Reshaping a nanobody against a fish NTR domain

Our target is an NTR domain-containing protein from Sinocyclocheilus: NQCVFLAEAIMMSRHDLVNKYVFSSAYRVKLISVSQSHYDQYEMGIVQVIKEGTSTRNEKRMFLSHASCRTGLGLRVGQDYLIIGPITDVWHAGSTYVYTLGKDTWVEHWPSESECGAGSTLKVKCGELKSFAQALTKSGCQT

Our binder is a nanobody, which starts as: QVQLQESGGGLVQAGGSLRLSCAASGNIDGILQGGWYRQAPGKEREFVAAIFVVDLIYYADSVKGRFTISRDNAKNTVYLQMNSLKPEDTAVYYCASDNKKYWGQGTQVTVSS

Here is the predicted structure of the unmutated complex.
Amino acid sequence: NQCVFLAEAIMMSRHDLVNKYVFSSAYRVKLISVSQSHYDQYEMGIVQVIKEGTSTRNEKRMFLSHASCRTGLGLRVGQDYLIIGPITDVWHAGSTYVYTLGKDTWVEHWPSESECGAGSTLKVKCGELKSFAQALTKSGCQT
Amino acid sequence: QVQLQESGGGLVQAGGSLRLSCAASGNIDGILQGGWYRQAPGKEREFVAAIFVVDLIYYADSVKGRFTISRDNAKNTVYLQMNSLKPEDTAVYYCASDNKKYWGQGTQVTVSS
């Protein structure tokens, strides 16, 4: 299977996923728009750079994914996602970057603040995501 | 293992046109990007244009409006149509694919004033 889905990643911690590759990146992104063809084009806004250089923060980047992954990914415009994948999925096109979502890519929904409220079934997940991002940001070259 | 072969270079007067071709052969399954780079004597190799398997195309600012990248999937070939050529476009032009994993041997383009 050329696609990595959320169900497979439930069996590994997010730290395990980041450590799976010698060189990996992790981002919080917001899906801005989708254009569908035999490869789907997902325009993502980079909300937070969790692991990798800071040059991509607050920028829009194109993510390409084979159409066979469309249903399994289930990405929705306006939603945030955690994306973890190898640095080899980052492709340069002049002064910009194009990314791929492939078999080694982890994609996980990042709930909104309202969805993370007290009493929500997502409260634990929201806390885990925030802790994960904080831990990796502090261990990088930001301090 | 992909082989890339450029053709179409040559000598042309300023204001003229050339069309470069980059034919791909071998195991071409999974190629997502075709691209053109160029290198003038004494300078670093620089990006010219890229085309992905979808209609996602990028150009260097110096060639926008003059150069057009395209592809013919049936021939596994990427083209660079170069119009309104300037002496500054003189360089060896290289075809590249898959985030510069594969490179051709280069084809000389010389634009005389």
């Amino acid at each position: 299977n050329q696609c990595v889905f959320l169900a497979e990643a439930i069996m590994m911690s997010r730290h395990d996923l980041v450590n799976k590759y010698v060189f990996s990146s992790a981002y919080r992104v917001k899906l801005i728009s989708v254009s569908q063809s035999h490869y789907d084009q997902y325009e993502m806004g980079i909300v937070q750079v969790i692991k990798e250089g800071t040059s991509t923060r607050n920028e829009k980047r194109m993510f390409l994914s084979h159409a066979s992954c469309r249903t399994g990914l289930g990405l929705r415009v306006g939603q945030d996602y955690l994306i973890i994948g190898p640095i080899t999925d980052v492709w340069h096109a002049g002064s910009t970057y194009v990314y791929t979502l492939g078999k080694d890519t982890w994609v996980e929904h990042w709930p909104s603040e309202s969805e993370c409220g007290a009493g929500s079934t997502l409260k634990v997940k929201c806390g885990e995501l925030k802790s994960f991002a904080q831990a990796l940001t502090k261990s990088g070259c930001q301090t | 293992q992909v082989q890339l072969q450029e053709s179409g270079g040559g000598l042309v007067q300023a204001g003229g046109s050339l069309r470069l071709s980059c034919a791909a052969s071998g195991n071409i399954d999974g190629i997502l990007q075709g691209g053109w780079y160029r290198q003038a004597p004494g300078k670093e190799r620089e990006f010219v244009a890229a085309i992905f398997v979808v209609d996602l195309i990028y150009y260097a600012d110096s060639v926008k409006g003059r150069f057009t990248i395209s592809r013919d999937n049936a021939k596994n070939t990427v083209y660079l149509q170069m119009n309104s050529l300037k002496p500054e476009d003189t360089a060896v032009y290289y075809c590249a694919s898959d985030n510069k994993k594969y490179w051709g041997q280069g084809t000389q383009v010389t634009v005389s004033s």

The site is a patch of target strands carrying Y39, Q41, M62, L64, V90 to A93, T96, V98 and T100, with S37, H38 and G94 in loops. We number each chain sequentially, without an antibody scheme. Every structure and outcome here is computed, and none has been confirmed by experiment. Each design is compared with the parent sequence, the best one so far.

We begin with D55G in CDR2. Scored against the parent sequence, its predicted binding is worse. The substitution removes a charge and adds flexibility, but neither version docks convincingly, so we have no contacts to explain it.

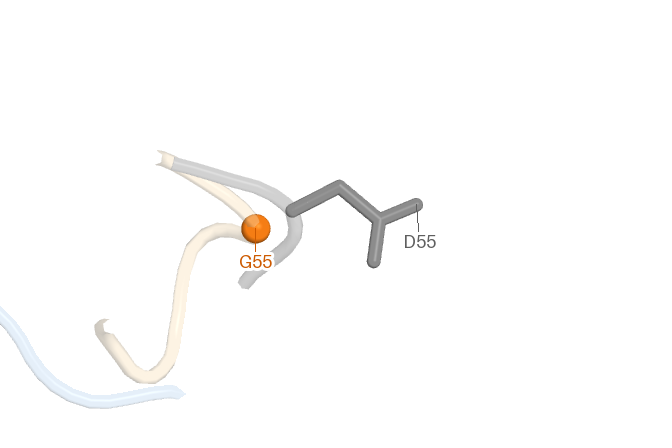
D55G, with no target residue close enough to draw; close-ups show old side chains in gray, new ones in orange and target residues in blue. In every panel, a dashed line is a polar contact in that particular model; the discussion ignores those that don't recur across predictions.

One would expect V54L, next door, to bind more weakly. The side chain grows by one carbon, and the nanobody's placement remains uncertain.

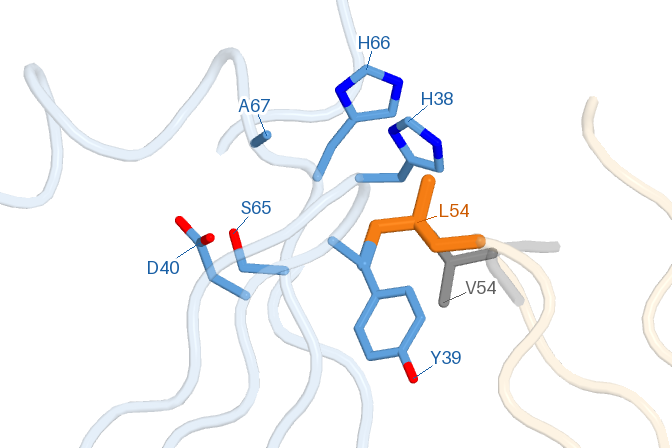
V54L with target H38, Y39, D40 and H66.

L32K/L56F, spanning CDR1 and CDR2, is predicted to reduce affinity. One leucine becomes charged and the other aromatic; without a reliable complex, we can blame neither.

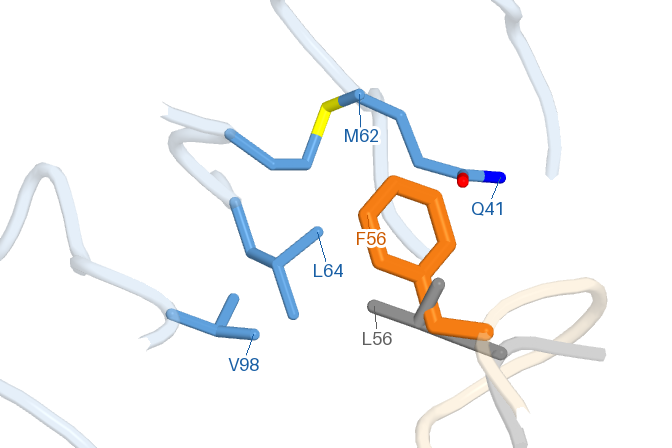
L56F with target Q41, M62, L64 and V98.

In the modelled complex, F52Y/D98I binds less favorably. CDR2 gains a hydroxyl and CDR3 loses a charge, with no dependable docking before or after.

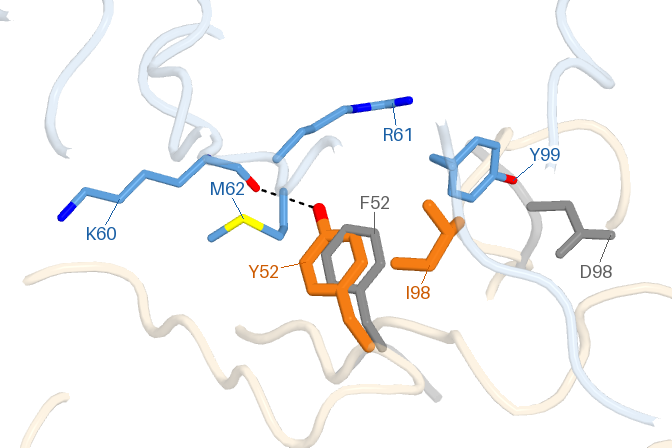
F52Y/D98I with target K60, R61, M62 and Y99.

With G34M in CDR1, predicted recognition of the target is better, and this becomes the parent sequence. The nanobody now has a defined position, yet M34 makes no lasting contact with the target. Perhaps replacing a flexible glycine steadies the neighboring loops.

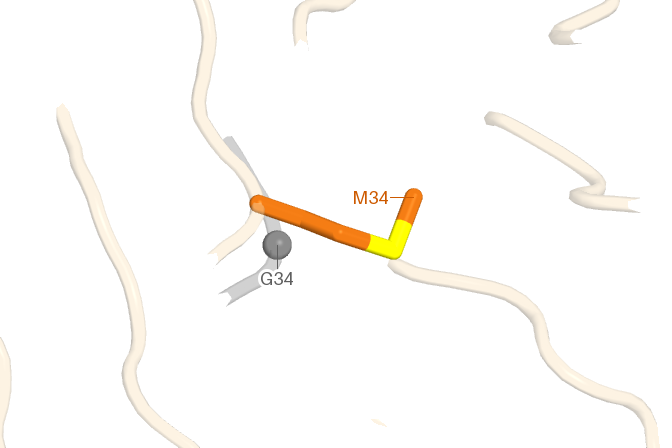
G34M, with no target residue close enough to draw.

By the model's reckoning, F52W/N99F is a far weaker binder. In the parent, F52 nestles against target L64, W91 and V98, while N99 lies against W91 and hydrogen-bonds to the target backbone at V90 and H92. Tryptophan may crowd the patch, and phenylalanine's side chain cannot make those bonds. Either could explain why the docking becomes unreliable.

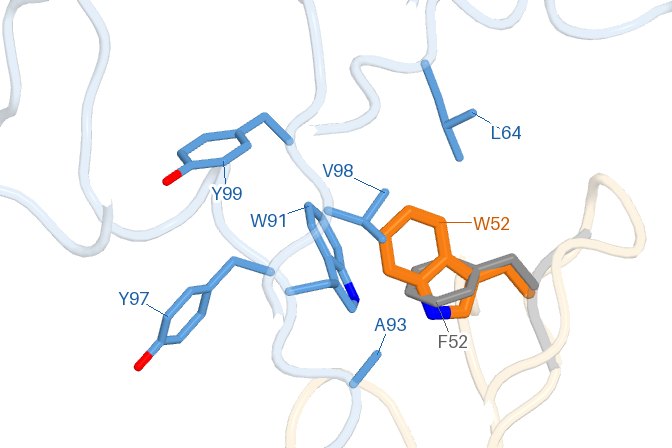
F52W with target L64, W91, A93 and V98.

We score Q33N next, and its predicted binding is far worse. The binder's Q33 rests against target W91 and hydrogen-bonds to the backbone of H92. Asparagine keeps the amide but is one carbon shorter, and the pose becomes uncertain, suggesting that length matters here.

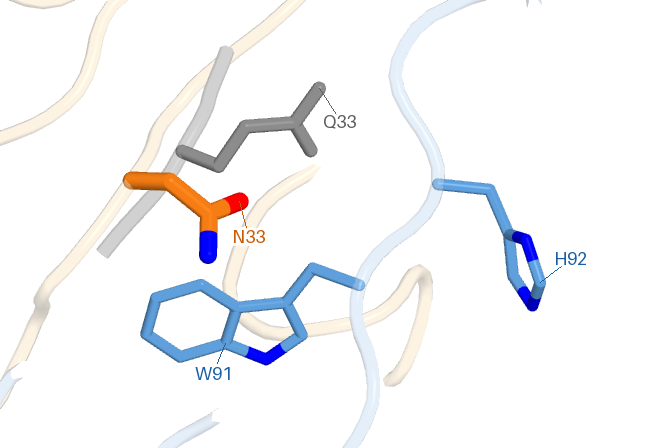
Q33N with target W91 and H92.

We would expect N99S to bind much more weakly. Asparagine's amide can both donate and accept hydrogen bonds, which suits the exposed backbone of target V90 and H92. Serine's shorter hydroxyl probably cannot bridge them, and no clear binding mode survives.

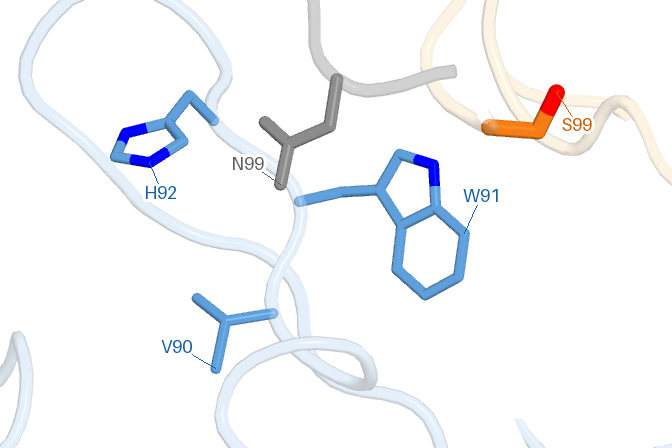
N99S with target V90, W91 and H92.

For F52T/V54L, the prediction is reduced affinity. Threonine gives up the ring that meets target L64, W91 and V98, while leucine enlarges a side chain beside target Y39 and Q41. The model cannot place this variant securely, and either change could be responsible.

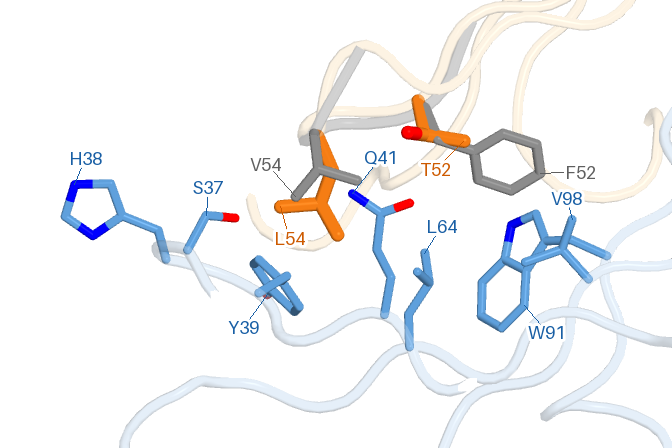
F52T/V54L with target Y39, Q41, L64, W91 and V98.

L32K, now alone, binds far less favorably in the computed complex. The binder's L32 sits against two target aromatics, Y39 and W91. A charge among those rings is probably costly to bury, and the docking loses definition.

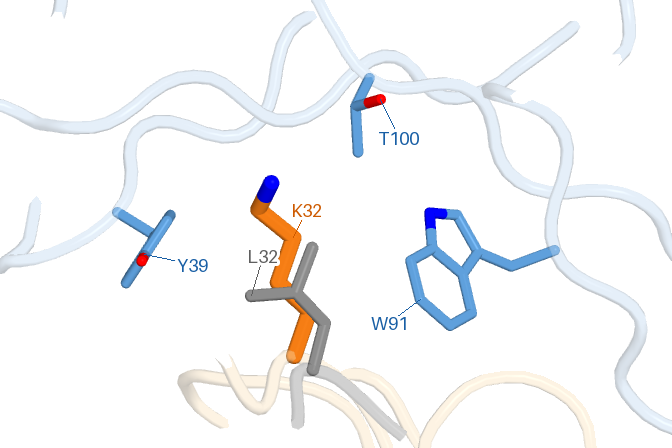
L32K with target Y39, W91 and T100.

In L32N/L56D, modelled recognition is far poorer. Besides the aromatic contacts of L32, this puts at stake those of L56 with target M62 and V98. Polar groups plausibly suit neither greasy spot, though we cannot divide the blame, and no trustworthy pose remains.

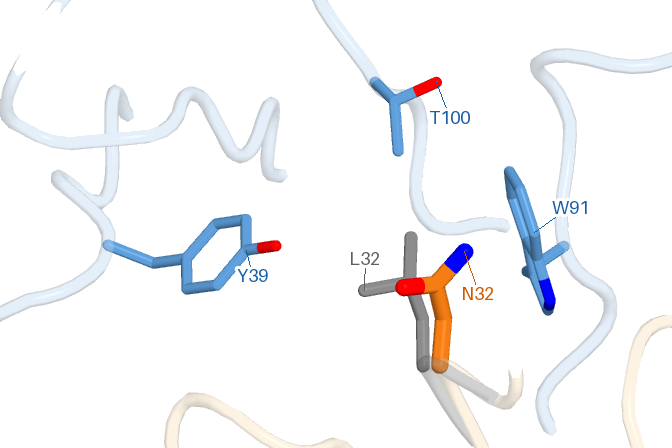
L32N with target Y39, W91 and T100.

The model rates L32W/D98N a much weaker binder, with no settled placement. The binder's D98 only grazes target W91 in the parent, so suspicion falls on tryptophan, which is hydrophobic but perhaps too bulky beside target Y39 and W91. The pair does not isolate it.

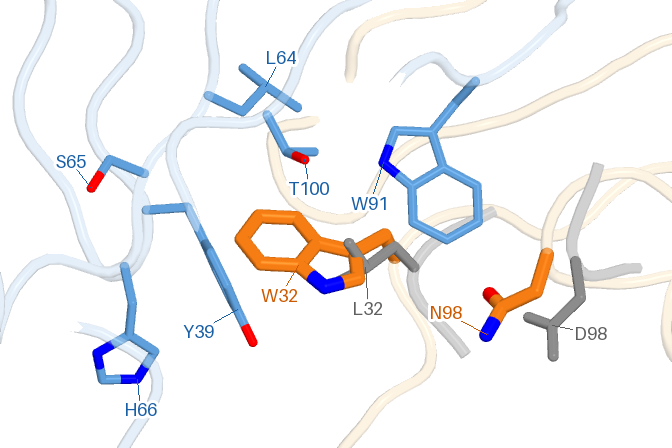
L32W/D98N with target Y39, L64, H66 and W91.

Scored against the parent, L32I/K100E has better predicted binding, and we carry both substitutions forward. Isoleucine keeps leucine's size and its contacts with target Y39 and W91. Binder position 100, in CDR3, reverses charge but has no persistent target contact in either form. The contacts leave the gain unexplained.

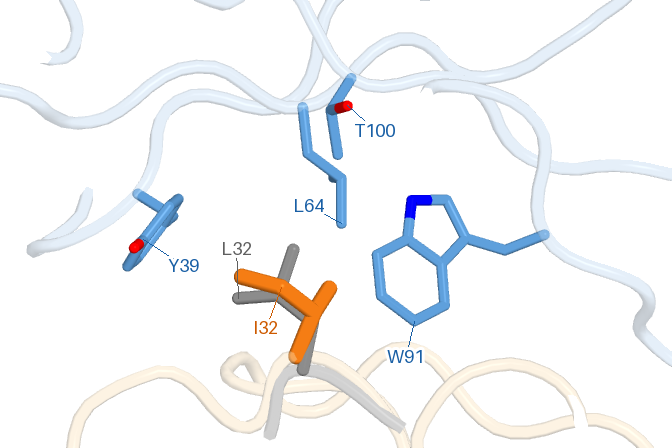
L32I with target Y39, L64, W91 and T100.

Y58K/N99S would be expected to bind far more weakly. Lysine replaces a CDR2 ring that covers target A93, T96 and V98, and serine again removes the amide bonded to the target backbone. The pose becomes doubtful, but N99S did that alone, so we learn little about Y58.

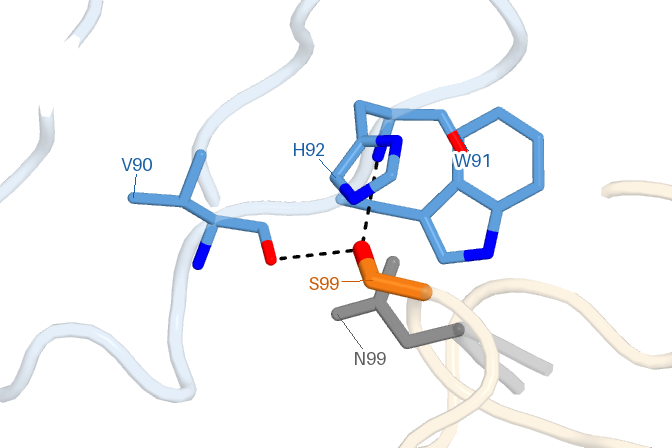
N99S with target V90, W91 and H92.

I28T/V54G is predicted to enhance affinity, and it becomes the parent sequence. Binder position 28, in CDR1, makes no consistent contact either way. V54 leaned on target Y39 and Q41, whereas G54 hydrogen-bonds to Q41 through its backbone. The binder's L56 also gains target Q41 and L64, while I32 loses target Y39 and V53 loses a backbone hydrogen bond to target H38. Glycine may let CDR2 settle differently, although I28T could contribute too.

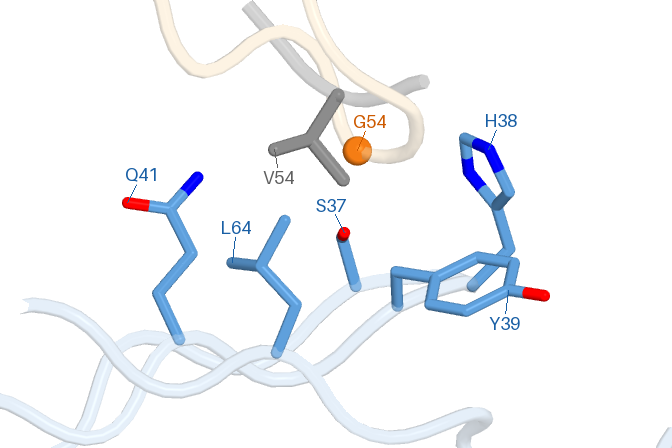
V54G with target S37, H38, Y39, Q41 and L64.

As modelled, V53L/D98N binds less favorably. Binder position 53 still lies against target Y39, and position 98 against target W91. With the same partners before and after, the contacts do not account for the loss.

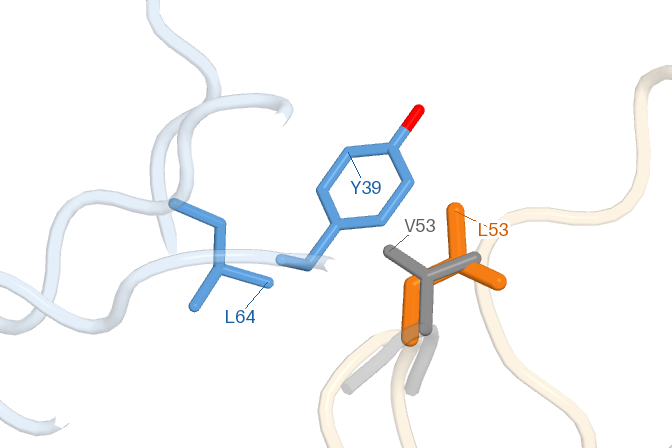
V53L with target Y39 and L64.

In Q33E/D98N, predicted recognition is about unchanged, and we keep the parent. N98 retains the contact with target W91, while E33 merely brushes it and loses the hydrogen bond to the backbone of target H92. That bond seems dispensable here, and since glutamate keeps glutamine's length, this fits our reading of Q33N. It also hints that V53L caused the previous loss, though D98N never appears alone.

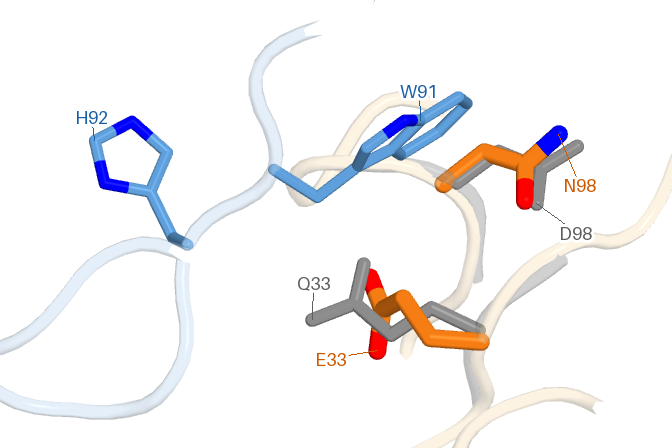
Q33E/D98N with target W91 and H92.

By the model's estimate, L56Y is a weaker binder. The binder's L56 touches target Q41, M62, L64 and V98. Tyrosine keeps Q41 and L64 but leaves M62 and V98, instead meeting target S35, Y39 and D40 and hydrogen-bonding to the backbones of S35 and Y39. The binder's G54 switches its hydrogen bond from target Q41 to S37, and Y58 picks up target Q41 and M62. The new contacts apparently do not repay the loss of leucine's hydrophobic fit.

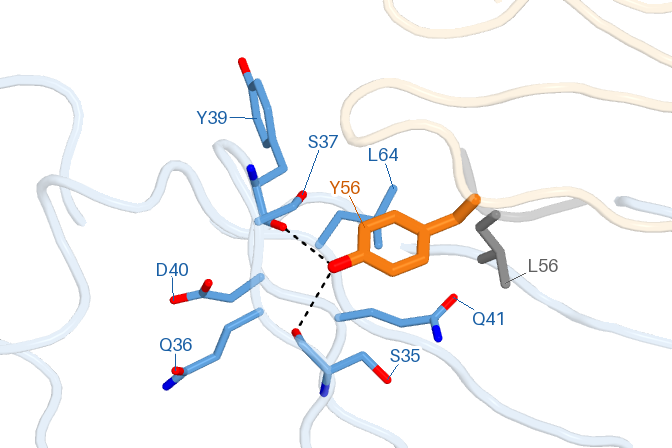
L56Y with target S35, Y39, D40, Q41 and L64.

The best design overall carries I28T/L32I/G34M/V54G/K100E: QVQLQESGGGLVQAGGSLRLSCAASGNTDGIIQMGWYRQAPGKEREFVAAIFVGDLIYYADSVKGRFTISRDNAKNTVYLQMNSLKPEDTAVYYCASDNEKYWGQGTQVTVSS

Its predicted binding is far better than that of the start, with moderate confidence in the interface.

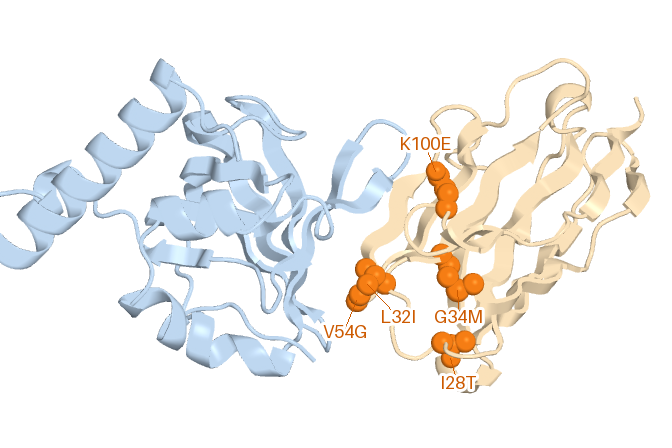
The final complex, with the target pale blue, the binder pale orange and side chains that differ from the start as orange spheres.

So what does this target want? The predictions favor hydrophobic cover for its strands: a medium aliphatic residue at binder position 32 against target W91, phenylalanine at 52 over target L64, W91, A93 and V98, and leucine at 56 against target Q41, M62, L64 and V98. The binder's V53 meets target Y39, Y58 covers target A93, T96 and V98, and framework F47 reaches target A93 and G94, though none of the three is varied alone.

They also favor asparagine at binder position 99, bonding to the target backbone at V90 and H92, and a side chain of glutamine's length at 33. Methionine at 34 helps without steady contact, and glycine at 54, arriving with I28T, offers its backbone to target Q41. They argue against shortening 33 or 99, lysine at 32 and tyrosine at 56. Less certainly, since the substitutions come in pairs, they discourage polar or bulky residues at 32, aspartate at 56, and resizing 52 or 53.